Client: The target is translation initiation factor IF-1 2: MAADDHIEMEGVVEEALPGTLFRVVLENGHEVLAHLCGKMRKFRIRVLPGDKVTVHISPYDLTKGRIARRTTTPSGGPRPARSGNRR
The starting nanobody is: EVQLVESGGRLVRTGGSLRLSCAASGLTSDNYSISWFRQAPGKEREVVADITNRNGKTWHADFVKGRFTISRDNAKNTVYLQMNSLKPEDTAVYYCARIELRTTSGTTHWGQGTQVTVSS

Predicted structure:
Amino acid sequence: MAADDHIEMEGVVEEALPGTLFRVVLENGHEVLAHLCGKMRKFRIRVLPGDKVTVHISPYDLTKGRIARRTTTPSGGPRPARSGNRR
Amino acid sequence: EVQLVESGGRLVRTGGSLRLSCAASGLTSDNYSISWFRQAPGKEREVVADITNRNGKTWHADFVKGRFTISRDNAKNTVYLQMNSLKPEDTAVYYCARIELRTTSGTTHWGQGTQVTVSS
């Protein structure tokens, strides 16, 4: 199913959207709308614009993805006023 | 209007080669990719390869990596799928698709498909 049959790509979070969605620009330049996976929500992992993430994409519908994990903490993006530098 | 016309599908022998073409017209947006999908009998249509418009970056599914290559000719607005070392399991209808990503929707336009049959 989805866990066994997905495309895994690296991407960078471009923006956070309403409804716990994120627009992610993938390494091939493709843009997808993605939610955090259940594990990341359970562990309350934050994702911010500029973060590098691993995204699971359906091989049947390339417009949809799920963020599986945060892979790095980039230093170059805009930062919240209260310093969201936790990783 | 967006139109995608596939061509080049035919019967070939195992180990043979074939190039599919996808002629695109009516493209009005920059933020899209062109993909090849295939649908074998009894299976869901699945992506084979993708090429993005903005930077021309390609991606290939693992099951075709090293055998199939997606490419494009910007002067002709045509995307190709070069298929080498063909196997019977590559038998499918191959579809060209244009995939847009926008904040509120992801629209896919499909071609009619072209049949590829790989015989022993």

Consultant: All structures and binding outcomes here are computer predictions, not measurements.

Client: Numbering sequentially along each chain, what does L101->N do in the binder's CDR3?

Consultant: L101 rests against target E31 and V32. Replacing it is predicted to be very harmful, and no reliable binding pose emerges. Asparagine is similar in size but polar, so this stretch of target strand probably needs a nonpolar partner.

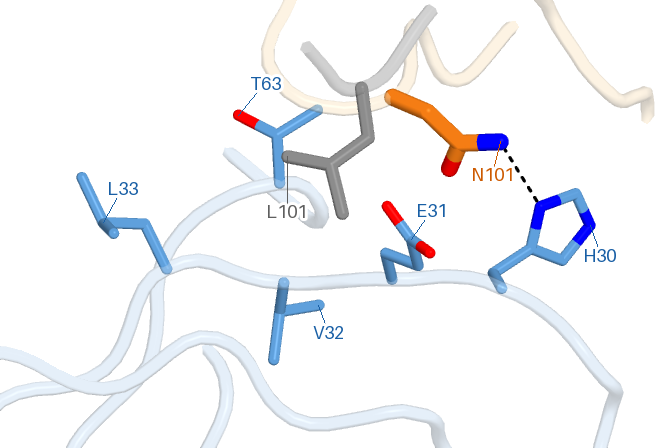
L101->N near target H30, E31, V32, L33 and T63, with the old side chain gray, the new one orange and target residues blue. Dashes in these pictures mark polar contacts in a single prediction; the text counts only contacts that most of the models share.

Client: What about N31->M + D50->N?

Consultant: N31 in CDR1 hydrogen-bonds to target E31, while D50 in CDR2 grazes target H30 and L62. The pair is predicted to be severely harmful, leaving no dependable complex. Methionine cannot replace that hydrogen bond, but either mutation could be responsible.

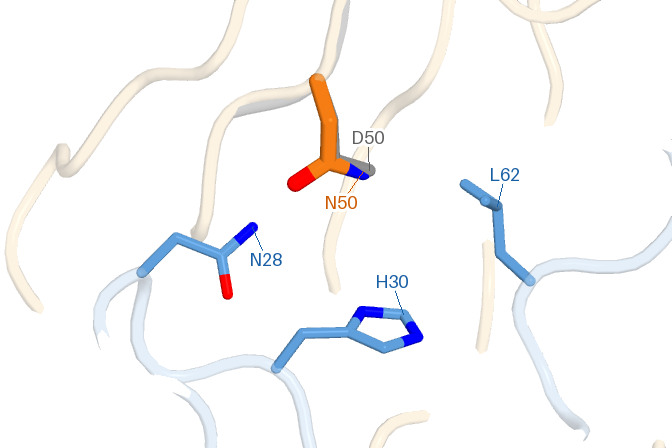
D50->N overlaid on the earlier pose, beside target N28, H30 and L62.

Client: And N55->G + T108->L?

Consultant: N55 in CDR2 brushes target N28 and G29, and T108 in CDR3 just reaches target T63. This variant is also predicted to be very harmful, and its placement is uncertain. Such light contacts do not explain the loss.

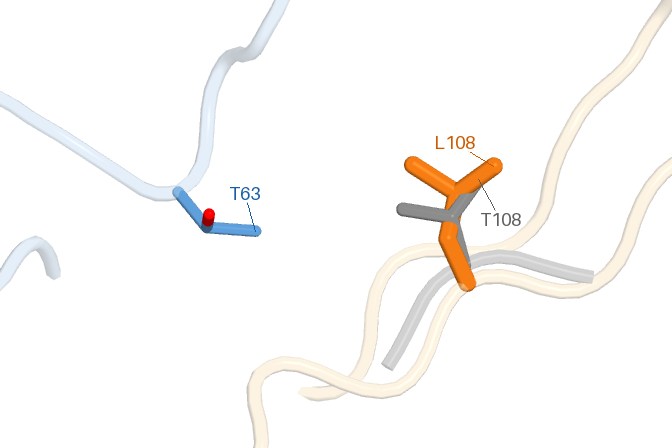
T108->L overlaid on the earlier pose, beside target T63.

Client: How does L101->I + T103->R fare?

Consultant: In CDR3, L101 meets target E31 and V32, while T103 skims target L17, R23 and L33. The combination is predicted to be helpful and becomes the incumbent, the design that later mutations build on. I101 keeps leucine's contacts and adds target R23, L33 and T63. R103 forms a salt bridge with target E15 and leans on L17. Broader packing and charge pairing may both contribute.

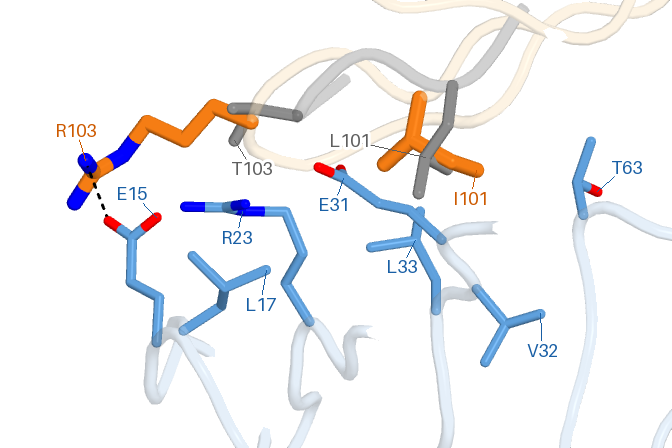
L101->I + T103->R among target E15, L17, R23, E31, V32, L33 and T63.

Client: What happens with N31->R + S105->T?

Consultant: N31 still hydrogen-bonds to target E31, and S105 in CDR3 lightly touches target L33. Predicted to be helpful, both mutations join the incumbent. R31 makes a salt bridge with target E31, despite lying near the like-charged target R23, while T105 stays marginal. The charge pair is the likelier cause, though it is not tested alone.

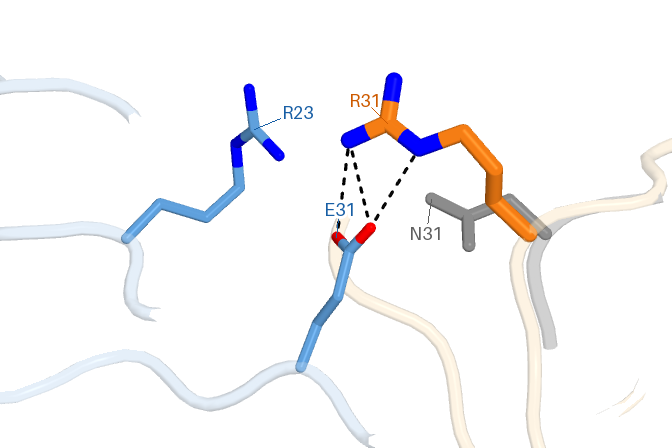
N31->R with target R23 and E31.

Client: What of G106->F + T107->Q?

Consultant: Both CDR3 residues graze target T63, and G106 also brushes target L33. The change is predicted to be strongly harmful, with no trustworthy pose. The loop may need glycine's flexibility or lack room for the larger side chains.

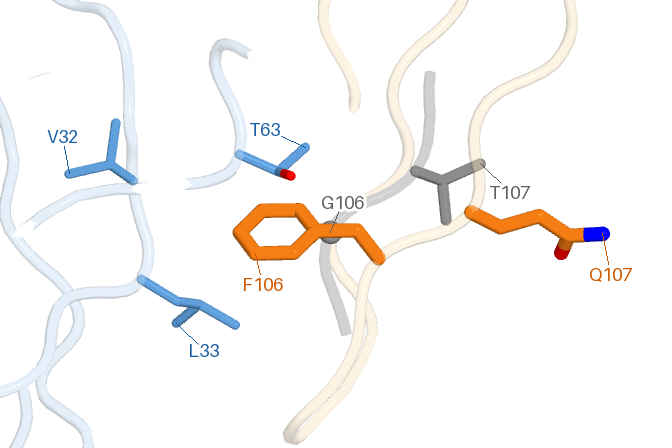
G106->F + T107->Q near target V32, L33 and T63.

Client: And D50->S + I101->M?

Consultant: D50 sits at the fringe of target N28, H30 and L62, while I101 fits against target R23, E31, V32, L33 and T63. Together the mutations are predicted to be very harmful. S50 gains a hydrogen bond to target N28, but M101 loses target R23 and V32. Binder S33 and S35 gain contacts with target H30, yet framework F37, E44 and E46 all release target Y60, and binder E44 approaches the like-charged target D5. That suggests a shifted binder, with local gains outweighed by lost packing.

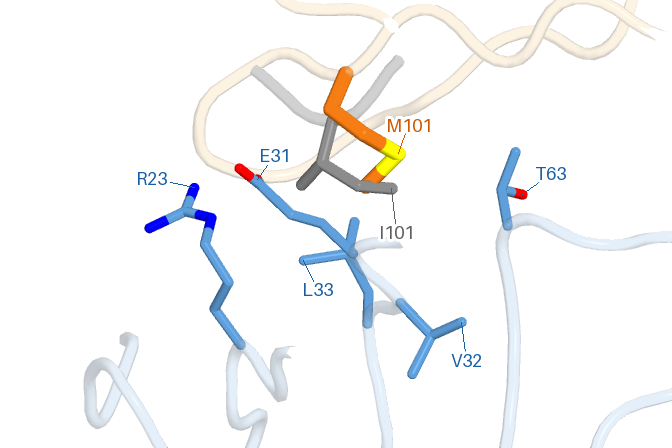
I101->M among target R23, E31, V32, L33 and T63.

Client: What does T108->Y do alone?

Consultant: T108 makes only glancing contact with target D61 and T63. Tyrosine here is predicted to be harmful. It lies against both and hydrogen-bonds to target D61 and the L62 backbone, but binder F37 loses target Y60. The new bonds may not repay the loss of that aromatic contact.

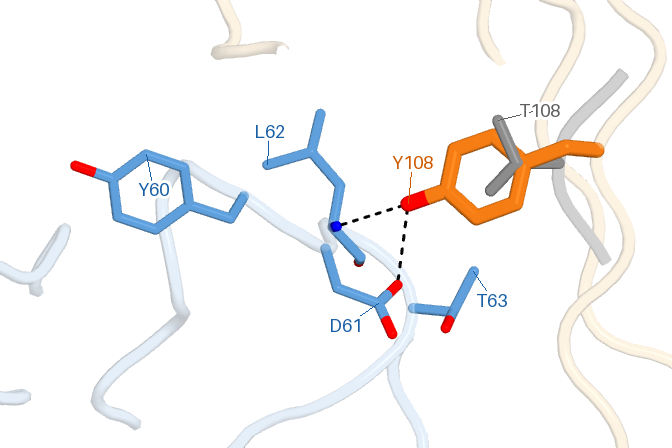
T108->Y beside target Y60, D61, L62 and T63.

Client: How about I99->L + T108->S?

Consultant: I99 in CDR3 presses on target H30 and L62, while T108 skirts target D61 and T63. Although conservative, the pair is predicted to be highly harmful and yields no credible complex. Isoleucine's branching near the backbone may matter, but its effect cannot be separated from the loss of threonine.

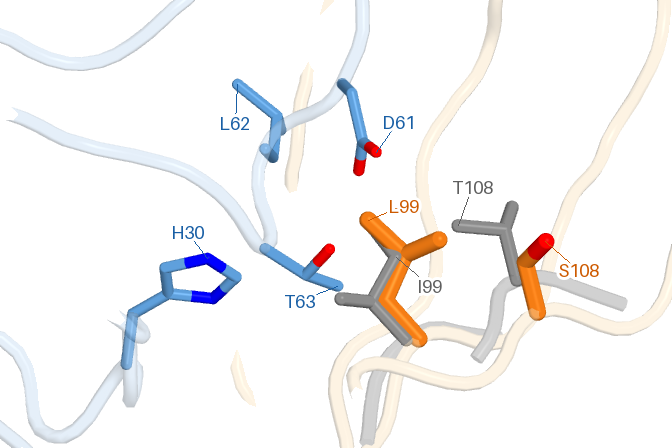
I99->L + T108->S near target H30, D61, L62 and T63.

Client: And S35->L + R103->M?

Consultant: S35 in CDR1 just reaches target L62. In this incumbent's model, R103 only skims target E15, L17, P18 and L33. The variant is predicted to be very harmful, without a settled pose. Leucine might crowd the interface, or the lost positive charge near target E15 might matter.

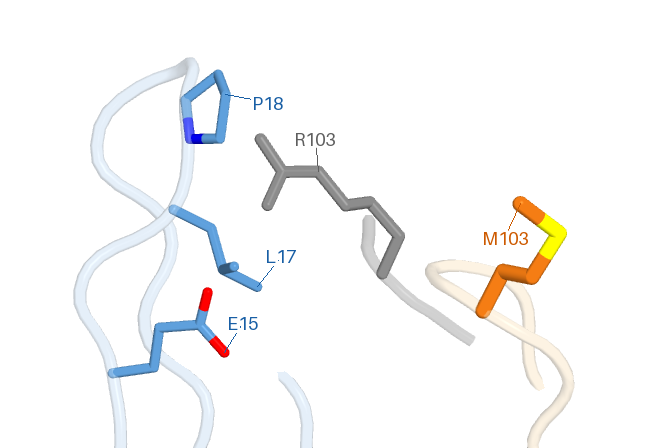
R103->M beside target E15, L17 and P18.

Client: What comes of R31->N + D50->S?

Consultant: R31 pairs with target E31 near target R23, and D50 brushes target N28, H30 and L62. These mutations are predicted to be severely harmful, and the binder cannot be placed reliably. Losing the salt bridge is a plausible cause, but S50 appears in another poor variant and may share responsibility.

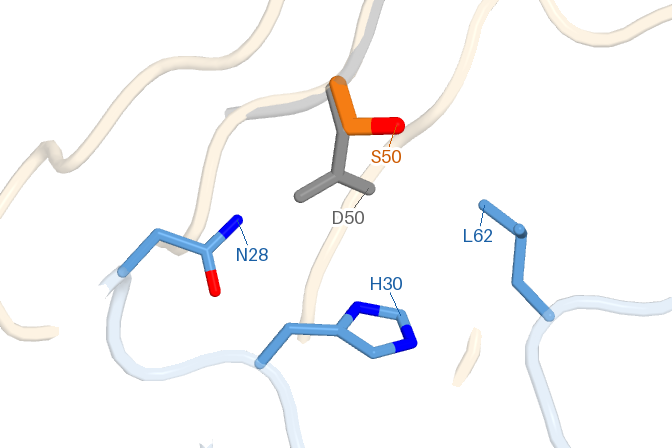
D50->S overlaid on the earlier pose, near target N28, H30 and L62.

Client: What about D50->W?

Consultant: The aspartate hardly engages target N28, H30 and L62. Tryptophan is predicted to be helpful, and this variant becomes the incumbent. W50 packs against all three and reaches target I7 and M9. Binder N55 gains a hydrogen bond to the target N28 backbone, although binder T52 leaves target H30 and binder W59 leaves target M9. The large ring probably covers a partly hydrophobic patch that aspartate, asparagine and serine are too small and polar to fill.

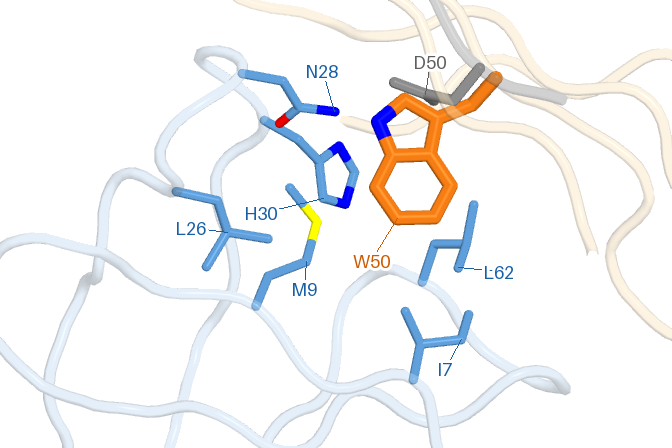
D50->W among target I7, M9, L26, N28, H30 and L62.

Client: And I101->V?

Consultant: I101 contacts target R23, E31, V32, L33 and T63. Trimming it is predicted to be harmless but neutral, so the incumbent keeps isoleucine. Valine touches the same residues, suggesting that a nonpolar side chain branched near the backbone suffices without the extra carbon.

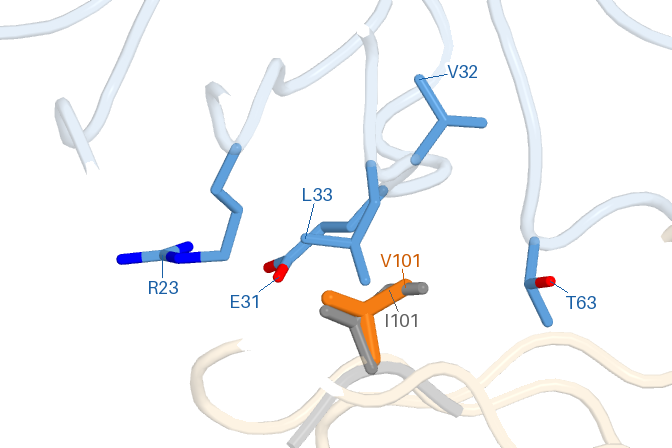
I101->V among target R23, E31, V32, L33 and T63.

Client: How does R31->K + G106->F compare?

Consultant: R31 holds its salt bridge to target E31, and G106 grazes target L33 and T63. The pair is predicted to be very harmful. K31 retains the bridge, still near target R23. F106 settles onto target E31, V32, L33 and T63, while binder I101 loses target R23, V32 and L33. The ring seems to compete with I101 for the same surface. Both variants carrying F106 fare badly, though neither isolates it.

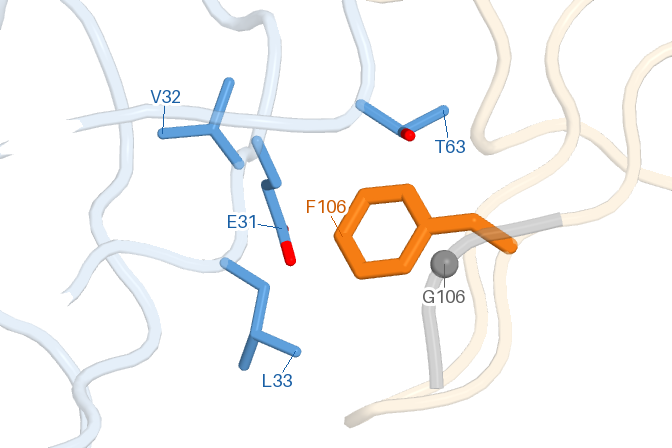
G106->F beside target E31, V32, L33 and T63.

Client: What does W50->R do?

Consultant: W50 spans target I7, M9, N28, H30 and L62. Arginine in its place is predicted to be strongly harmful, giving no convincing pose. Size alone appears insufficient: a flexible, charged side chain probably suits this greasy patch much less than a flat ring does.

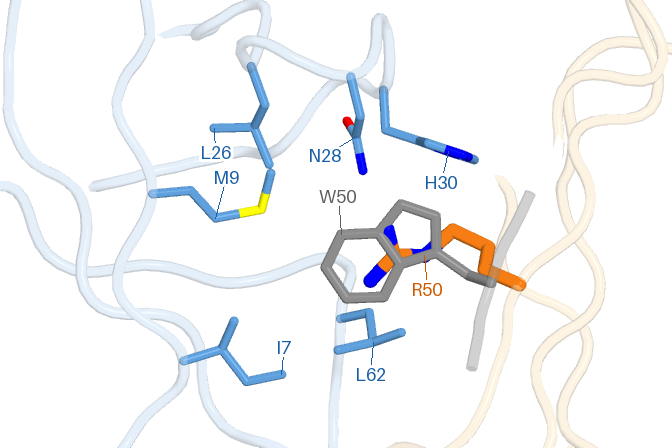
W50->R among target I7, M9, L26, N28, H30 and L62.

Client: And T52->S + K57->P?

Consultant: In CDR2, T52 hydrogen-bonds to the target N28 backbone and touches target G29, while K57 lies against target N28. This combination is predicted to be very harmful. S52 and P57 keep the packing, but the hydrogen bonds from binder positions 52 and 55 to that backbone disappear. New contacts from binder S33 to target H30 and binder W59 to target M9 apparently do not compensate. Proline may distort the loop, or serine may anchor it less well.

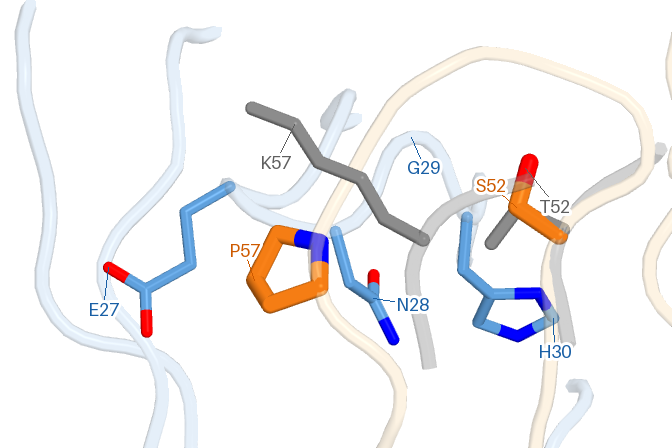
T52->S + K57->P near target E27, N28, G29 and H30.

Client: What about S35->Y?

Consultant: S35 has only a faint contact with target L62. The mutation is predicted to be highly harmful, with no reliable complex. Together with the earlier leucine variant, this suggests there is little room at position 35.

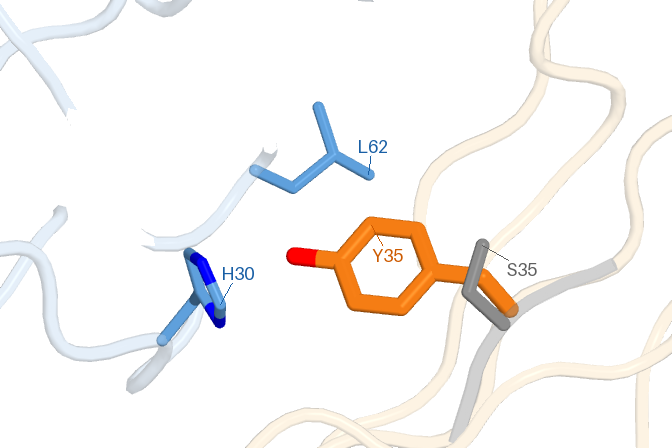
S35->Y beside target H30 and L62.

Client: Which design comes out best overall?

Consultant: The incumbent carrying N31->R + D50->W + L101->I + T103->R + S105->T. It is predicted to bind far better than the start, with a confidently modelled interface.

Its sequence is: EVQLVESGGRLVRTGGSLRLSCAASGLTSDRYSISWFRQAPGKEREVVAWITNRNGKTWHADFVKGRFTISRDNAKNTVYLQMNSLKPEDTAVYYCARIEIRRTTGTTHWGQGTQVTVSS

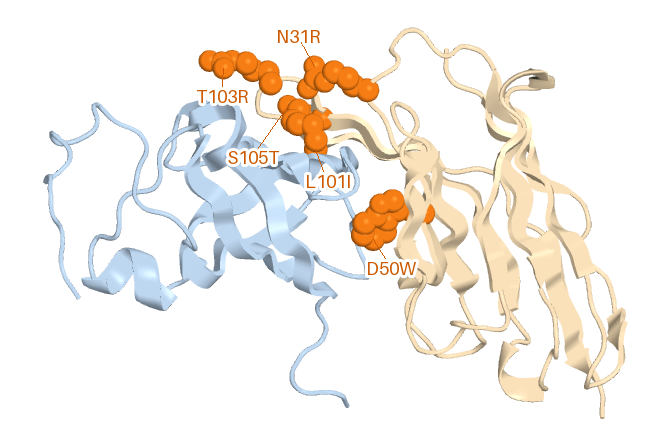
The final complex, with the target pale blue, the binder pale orange and side chains that differ from the start as orange spheres.

Client: So what does this target want from a binder?

Consultant: The predictions favor nonpolar packing bordered by polar contacts. That means tryptophan at binder position 50, over target I7, M9, H30 and L62, and isoleucine or valine at 101, along target E31 to L33. They also favor keeping binder I99 against target H30 and L62. The framework takes part too: F37, E44 and E46 meet target Y60, and binder V47 makes a backbone hydrogen bond with target P59.

Around that core, the preferred design pairs binder R31 with target E31 and, less consistently, binder R103 with target E15. Binder S33 hydrogen-bonds to target H30, and binder T52 and N55 hold the target N28 backbone.

The predictions disfavor asparagine at binder position 101, arginine at 50, and tyrosine at 35 or 108. Paired mutations also cast doubt on bulk at 106, small polar residues at 50 and proline at 57. Added contacts alone are a poor guide, since several variants gain some while losing target Y60 or the packing of binder I101, and are predicted to bind worse.